# Fitting a helical minibinder to the repressor MarR

A protein surface that mixes oily side chains with charged ones poses an awkward problem: a binder has to cover the hydrophobic patches without stranding the polar groups beside them. The largely helical site on MarR, a DNA-binding transcriptional repressor from Spirochaetota, is such a surface, with methionines and aromatic rings set among glutamates and asparagines.

Target sequence: MRKIERETGILIAGETACCSVTVAQCHLLMEMEMRGPSSLQDIADALSLDKSTLSRTVDSLVQAGLIERVPDKDNRRKVSLSLTGAGKEKCTFINTLCNGQYEDIFSFIPEDKLPVVMEGISILATAMVQKRKEGGAPCCSR

Starting design, an 80-residue minibinder with three helices: SIRRVHYFNRLGYALLRFLLRRRRRARGADEDEDEEALERVRRELFRALVRADRDGDDVAALLRVMYEHVRSALRRLLSR

Computed backbone of the complex, before any changes:
């Protein structure tokens, strides 16, 4: 498991560097791509980030021309965020790069073994979650 | 967490595209992929993963949803 975690982290870091975005910027772009136009608060909640941290990432993407900020006329305390055309193109490029990396990985696995690998990971993850629950967290957070 | 949802969405979508392309090549088909249909599947998968994540922070559940969605979508797209 530790080796898989390390290799996944290397893969993600390489992908974001090639796309000229930080990991934080990438997560924000991907969230907006899937949700569509969204308020700052909705995105902060989805990413479990405070608004001040998210606002800095938003500012950088606005400056890069990848997202645009539109005030909500019905609620002046809300900011509506939307991908620009360049933002959508950046998302397409990121997705294509990531898909290519996973496709290369899949090509190293015999096709008849792919379902076995996926099922094996699922079974292991279930066992790990069950172990954590038996260890008893002190409260509902963490 | 939503980050896990995004990772499994990307993984499942890449798996779908890989298997679809490989199965069509094995059939000798040289067809352009229906990008609108693939985009619909990607969004459907995302919504299913969000639902599974809200019902419990369980990696196994997310993997099952992903794999079942990929299998279902693969059958639909190959029958077109």
């Amino acid at each position: 498991m530790r080796k898989i975690e390390r290799e996944t982290g290397i893969l993600i870091a390489g992908e974001t560097a090639c796309c000229s975005v930080t990991v934080a910027q990438c997560h924000l772009l991907m969230e907006m791509e899937m949700r569509g136009p969204s308020s700052l608060q909705d995105i902060a909640d989805a990413l479990s980030l405070d608004k001040s941290t998210l606002s800095r990432t938003v500012d950088s993407l606005v400056q890069a021309g990848l997202i645009e900020r539109v005030p909500d006329k019905d609620n002046r305390r809300k900011v509506s965020l939307s991908l620009t055309g360049a933002g959508k193109e950046k998302c397409t490029f990121i997705n294509t790069l990531c898909n290519g990396q996973y496709e290369d990985i899949f090509s190293f696995i015999p096709e008849d073994k792919l379902p076995v690998v996926m099922e094996g990971i699922s079974i292991l993850a279930t066992a790990m979650v069950q172990k954590r629950k038996e260890g008893g967290a002190p409260c509902c957070s963490r | 967490s939503i980050r896990r949802v995004h990772y499994f969405n990307r993984l499942g979508y890449a798996l779908l595209r890989f298997l679809l392309r490989r199965r069509r090549r094995a059939r000798g088909a040289d067809e352009d992929e229906d990008e609108e249909a693939l985009e619909r599947v990607r969004r459907e998968l995302f919504r299913a993963l969000v639902r599974a994540d809200r019902d419990g922070d369980d990696v196994a559940a997310l993997l099952r949803v992903m794999y079942e969605h990929v299998r279902s979508a693969l059958r639909r797209l190959l029958s077109r």

Every structure and binding change described here is a model's prediction, and none was observed in an experiment. In each round, a script made substitutions in the running best, and the variant was compared against it.

## Round 1: R to I at position 42, R to Q at position 43

In the binder's second helix, R42 formed a salt bridge with target E33, and R43 hydrogen-bonded to the backbone of target E33 and M34. Predicted affinity decreased, and the variant was dropped. The model could not place it reliably, perhaps because both positive charges beside the glutamate were gone.

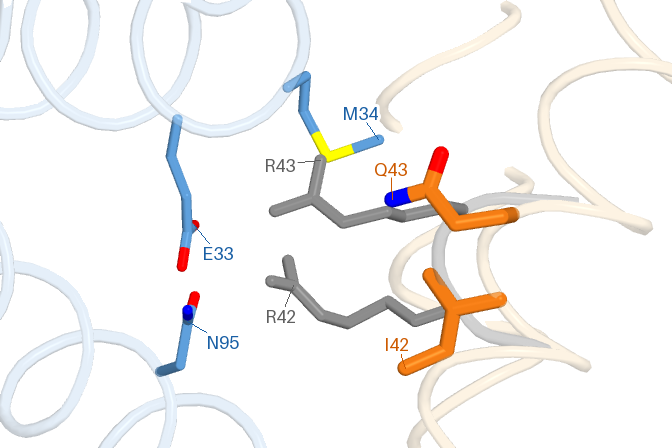
R to I at position 42 and R to Q at position 43 near target E33 and M34, with old side chains gray, new ones orange and target residues blue. These views use one predicted model apiece and draw its polar contacts as dashes; the description keeps to bonds found in a majority of the models.

## Round 2: Y to N at position 13, F to V at position 46

Binder Y13, in the first helix, grazed target N99, while F46, in the second, rested on target M34. The pair underperformed in silico and gave no dependable pose. Valine may be too short to cover the methionine, although losing the tyrosine could also have mattered.

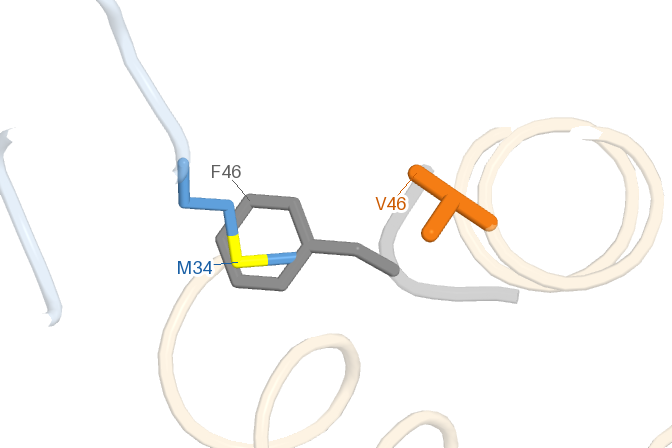
F to V at position 46, with target M34.

## Round 3: R to V at position 3

At the start of the first helix, binder R3 lay against target H27. The substitution was predicted to be tolerated, with no clear gain, so the running best stood. Valine kept the contact, suggesting that it needs no positive charge.

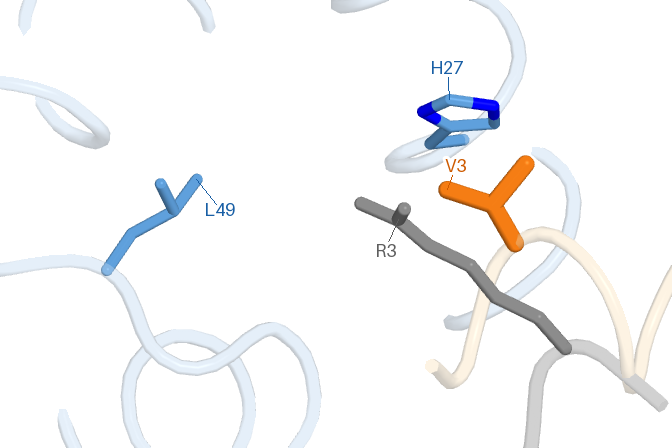
R to V at position 3, with target H27 and L49.

## Round 4: R to L at position 10, R to E at position 17

Both arginines sat in the binder's first helix, R10 against target C98 and Y102, and R17 just brushing target N99 and E103. The variant was less likely to bind, by the model, and its placement was uncertain. Leucine has less reach than arginine, and the new glutamate may have repelled target E103.

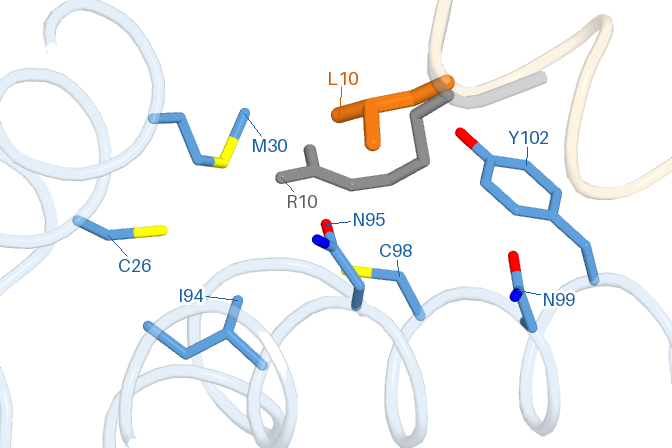
R to L at position 10, with target residues including N95, C98 and Y102.

## Round 5: H to V at position 6, R to Y at position 42

Binder H6, in the first helix, touched target M30 and M34 and hydrogen-bonded to target E31. Binder R42 paired with target E33. This combination was inferior by the score, with no trustworthy pose. Valine cannot supply that hydrogen bond, nor tyrosine that salt bridge, so either loss could explain it.

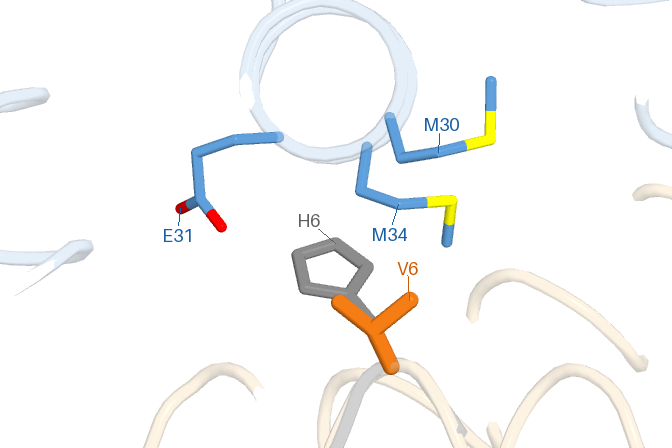
H to V at position 6, laid onto the earlier design's pose, with target M30, E31 and M34.

## Round 6: L to V at position 63, Y to E at position 67

In the binder's third helix, L63 met target I121 and S122, and Y67 leaned on target P115. Predicted affinity hardly moved, and neither substitution was kept. V63 retained S122, while E67 only skimmed target P115 and E119, so the original packing here apparently contributed little.

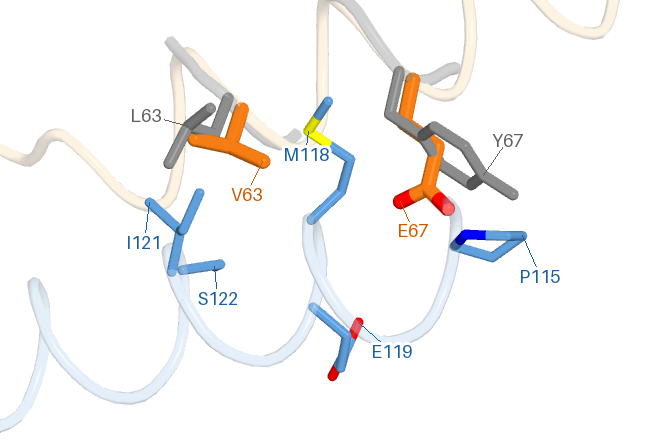
L to V at position 63 and Y to E at position 67, with target P115, E119, I121 and S122.

## Round 7: R to W at position 10, L to Q at position 19

Along the first helix, binder R10 contacted target C98 and Y102, and L19 lay against target E111. The variant outperformed the starting design in silico and became the running best.

W10 kept the old partners, reached target I12, C26, M30 and I94, and hydrogen-bonded to target N95. Q19 made only glancing contact with target L114 and P115. Tryptophan offers a broad hydrophobic face plus a ring NH donor, which the leucine of round 4 lacked. That is a plausible explanation, though the two substitutions were not separated.

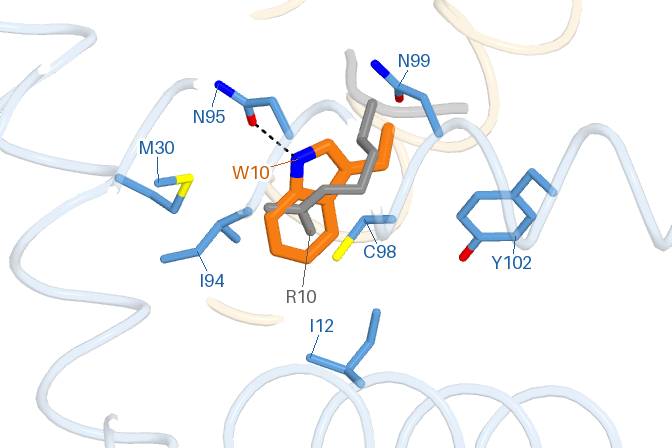
R to W at position 10, with target residues including M30, N95, C98 and Y102.

## Round 8: R to W at position 42, D to Q at position 58

Binder R42 bridged to target E33 and touched M34, while D58, in a binder loop, bridged to target R132. The change was predicted to be damaging and was discarded. No convincing pose emerged, possibly because neutral side chains could preserve neither ion pair.

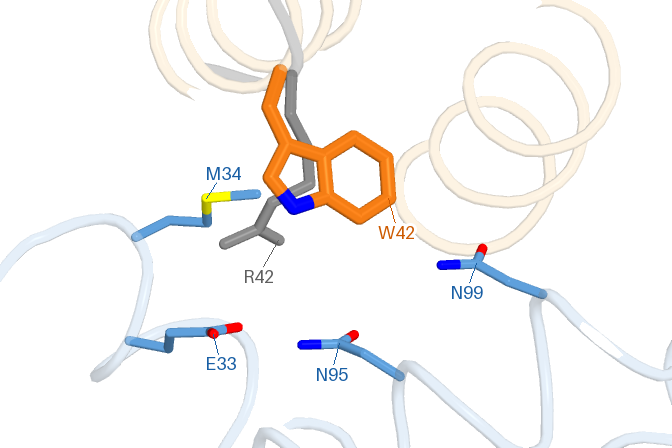
R to W at position 42, laid onto the earlier design's pose, with target residues including E33 and M34.

## Round 9: Y to V at position 7, A to K at position 60

Binder Y7, in the first helix, packed against target I12, and A60, in the third, against target A125. Predicted affinity fell, and the binding geometry was unresolved. Shrinking the tyrosine may have left a gap, or lysine's charge may have suited its hydrophobic surroundings poorly.

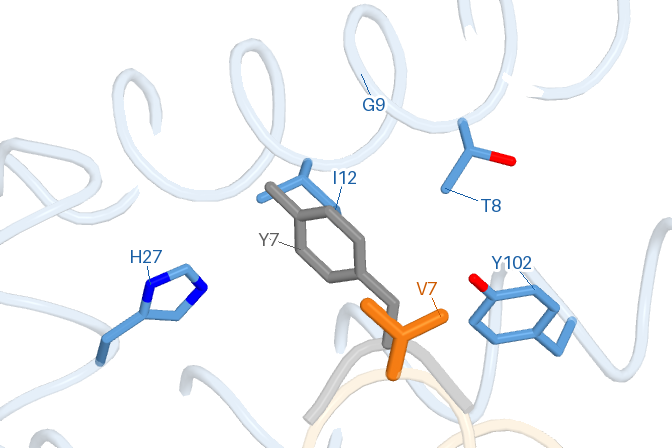
Y to V at position 7, with target residues including I12, H27 and Y102.

## Round 10: L to Y at position 11, A to V at position 14

On the binder's first helix, L11 sat against target Y102 and F106, and A14 against target N99 and Y102. The variant underperformed by a wide margin in silico and could not be positioned with confidence. Both replacements add bulk, which may have pushed the helix off the target's aromatic rings.

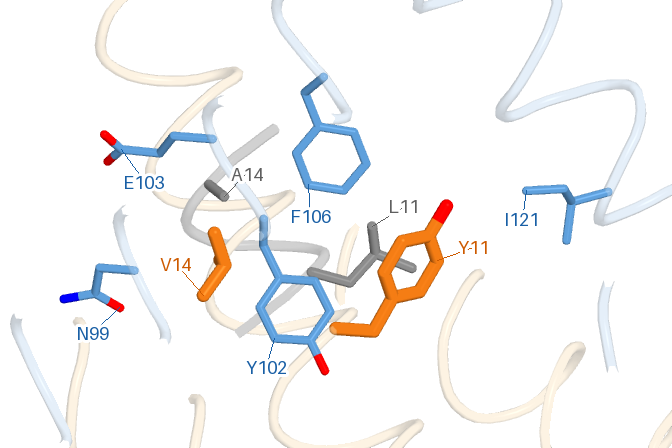
L to Y at position 11 and A to V at position 14, with target residues including N99, Y102 and F106.

## Round 11: A to K at position 14, R to M at position 25

Binder A14 nestled against target N99 and Y102, and R25, farther along the helix, formed a salt bridge with target E111. Predicted affinity decreased sharply, again without a reliable pose. Two large setbacks with bigger residues at position 14 suggest a tight space, although the loss of R25 complicates this one.

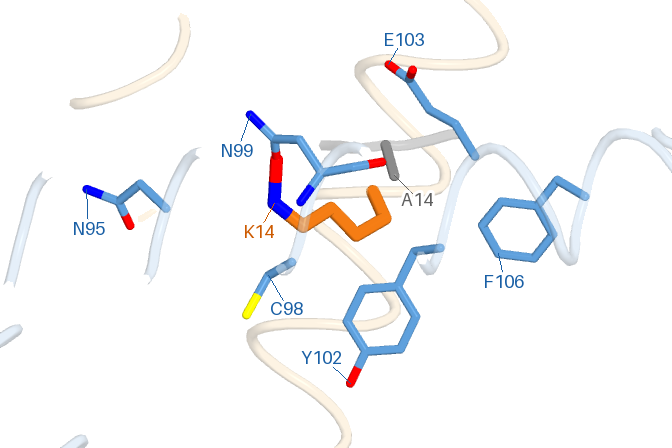
A to K at position 14, with target residues including N99, Y102, E103 and F106.

## Round 12: L to S at position 11, Q to F at position 19

Binder L11 covered target Y102 and F106, whereas Q19 scarcely reached target L114 and P115. By the model, this variant was less likely to bind, and its pose was unclear. Small, polar serine is probably a poor partner for aromatic rings, but the phenylalanine may share responsibility.

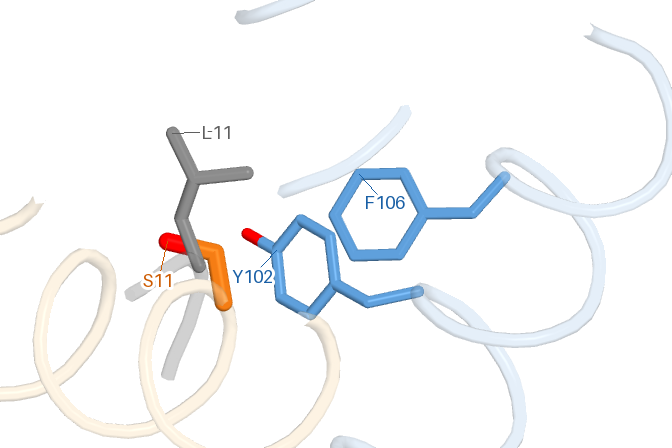
L to S at position 11, with target Y102 and F106.

## Round 13: I to T at position 2

In the binder's N-terminal loop, I2 touched target L47. The substitution was predicted to be advantageous and was carried forward.

T2 hydrogen-bonded to target E31 and to the backbone of target A46, including a backbone-to-backbone bond. Binder Y7 also gained a hydrogen bond to target H27. Threonine is branched like isoleucine but carries a hydroxyl, which probably helped fasten the loop. Because it was the only substitution, the predicted gain can be assigned to it.

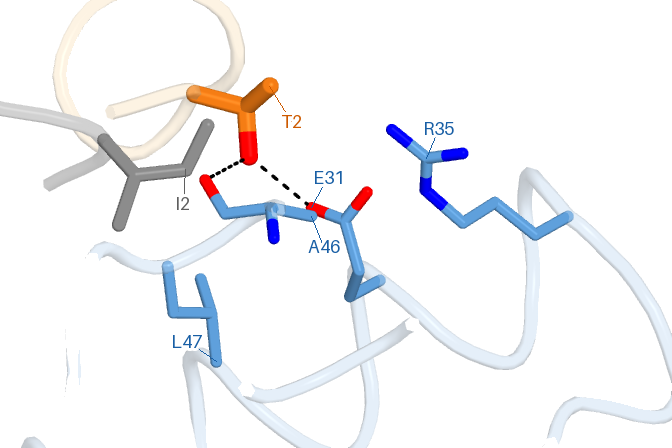
I to T at position 2, with target E31, R35, A46 and L47.

## Round 14: L to I at position 11, Y to M at position 67

Binder L11 still lay on target Y102 and F106, and Y67 now rested on target M118. The variant was superior by the score and replaced the running best. I11 kept Y102 but lost F106, and M67 kept M118. These contacts do not explain the improvement, though flexible methionine might fit its neighbors more easily.

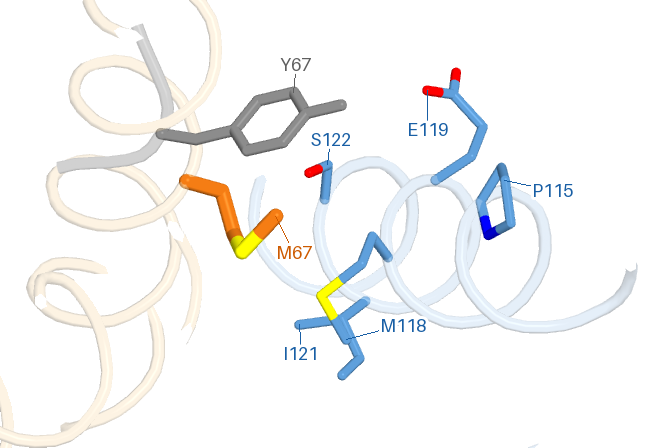
Y to M at position 67, with target residues including M118, I121 and S122.

## Round 15: S to N at position 1, F to H at position 46

At the binder's tip, S1 brushed target A46, L47 and S48, while F46 covered target M34. The pair was roughly neutral in silico and was not adopted. N1 found no stable partner. H46 held M34 and hydrogen-bonded to target E31, but binder T2 lost its bond to E31 and its backbone pairing with A46, so the effects may have cancelled.

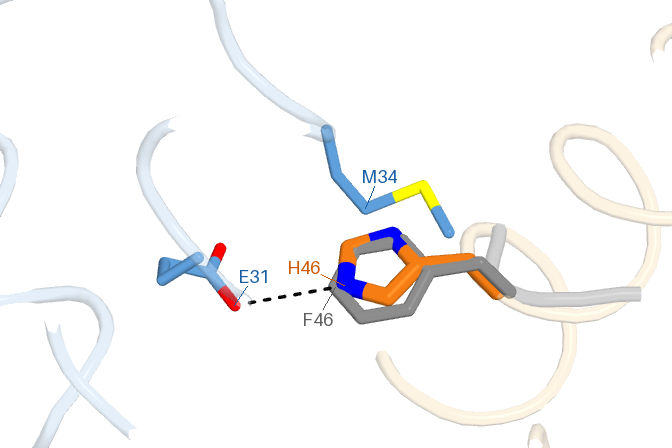
F to H at position 46, with target E31 and M34.

## Round 16: F to T at position 18, F to W at position 46

In the first helix, binder F18 spread across target E103, F106, S107 and L114, and in the second, F46 met target M34. Predicted affinity increased, and both substitutions joined the running best.

T18 touched only F106, while W46 extended from M34 to target R35. Binder A14 gained target E103 and F106, and Y13 settled on target N99. The smaller threonine may have let the helix sit closer, or the larger ring may have added useful surface.

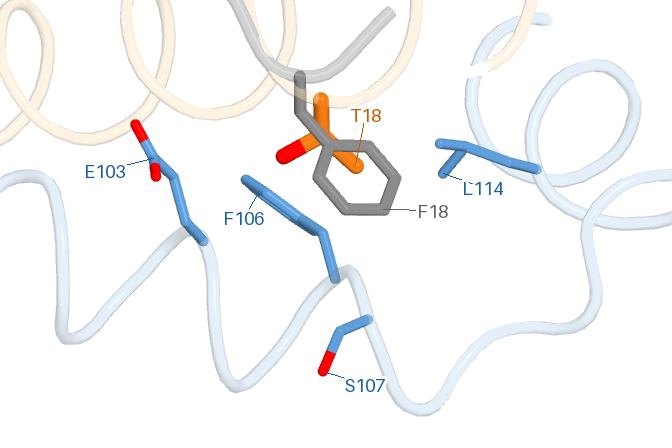
F to T at position 18, with target E103, F106, S107 and L114.

## Round 17: N to F at position 9

Binder N9, in the first helix, made only faint contact with target M34. The substitution underperformed in silico and was set aside. F9 did pack against M34, but binder T2 shifted toward target V23 and H27 and lost its hydrogen bonds to E31 and A46. The new contact apparently cost more than it returned.

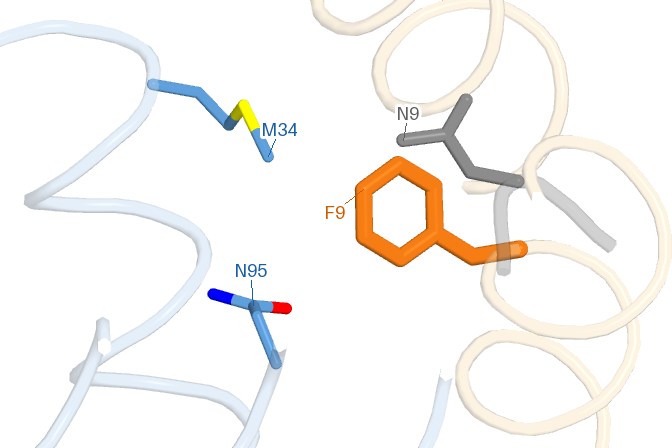
N to F at position 9, with target M34 and N95.

## Round 18: A to Y at position 60, V to I at position 70

In the third helix, binder A60 now touched target M128, and V70 lay at the fringe of target M118. Predicted affinity was essentially unchanged, so the running best stayed. Y60 additionally reached target M1, while I70 remained marginal. There seems to be room for bulk here, but little reward.

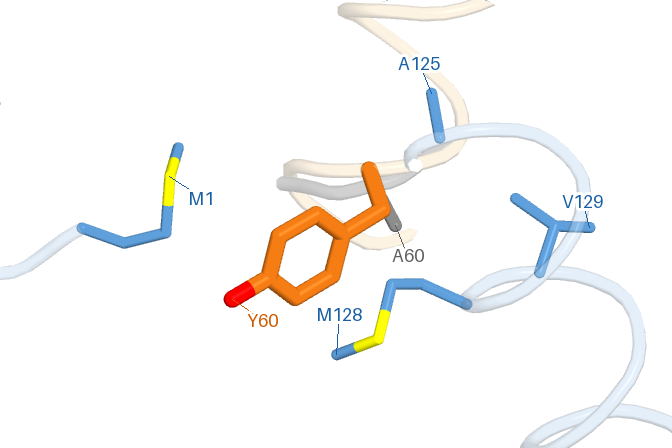
A to Y at position 60, with target M1, A125, M128 and V129.

## The resulting design

The best design overall came from round 16 and accumulated T2, W10, I11, T18, Q19, W46 and M67. It far outperformed the start in silico, with a confidently modelled interface.

Final sequence: STRRVHYFNWIGYALLRTQLRRRRRARGADEDEDEEALERVRRELWRALVRADRDGDDVAALLRVMMEHVRSALRRLLSR

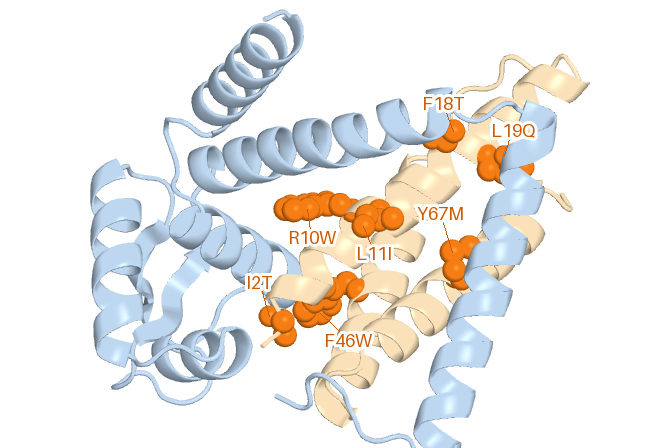
The whole final complex, with the target pale blue, the binder pale orange and side chains that differ from the start as orange spheres.

## What this target wants from a binder

The predictions favor an interface centered on the binder's first helix. They point to tryptophan at position 10, lying against target M30, C98 and Y102 while bonding to N95, a medium aliphatic residue at 11, and alanine at 14. Binder L15 covers target F106, L114 and M118, and threonine suffices at 18.

Around that core, the model favors threonine at binder position 2 for target E31 and A46, histidine at 6 for E31, and an aromatic ring at 46 over target M34. Binder R42 and D58 appear worth keeping opposite target E33 and R132. The third helix was more permissive, with methionine at 67 in the best design.

The predictions argue against enlarging position 14, putting serine or tyrosine at 11, removing the charge at 42, or adding packing that displaces the N-terminal loop. Most of these preferences came from paired substitutions, so the evidence is cleanest for threonine at 2 and against phenylalanine at 9.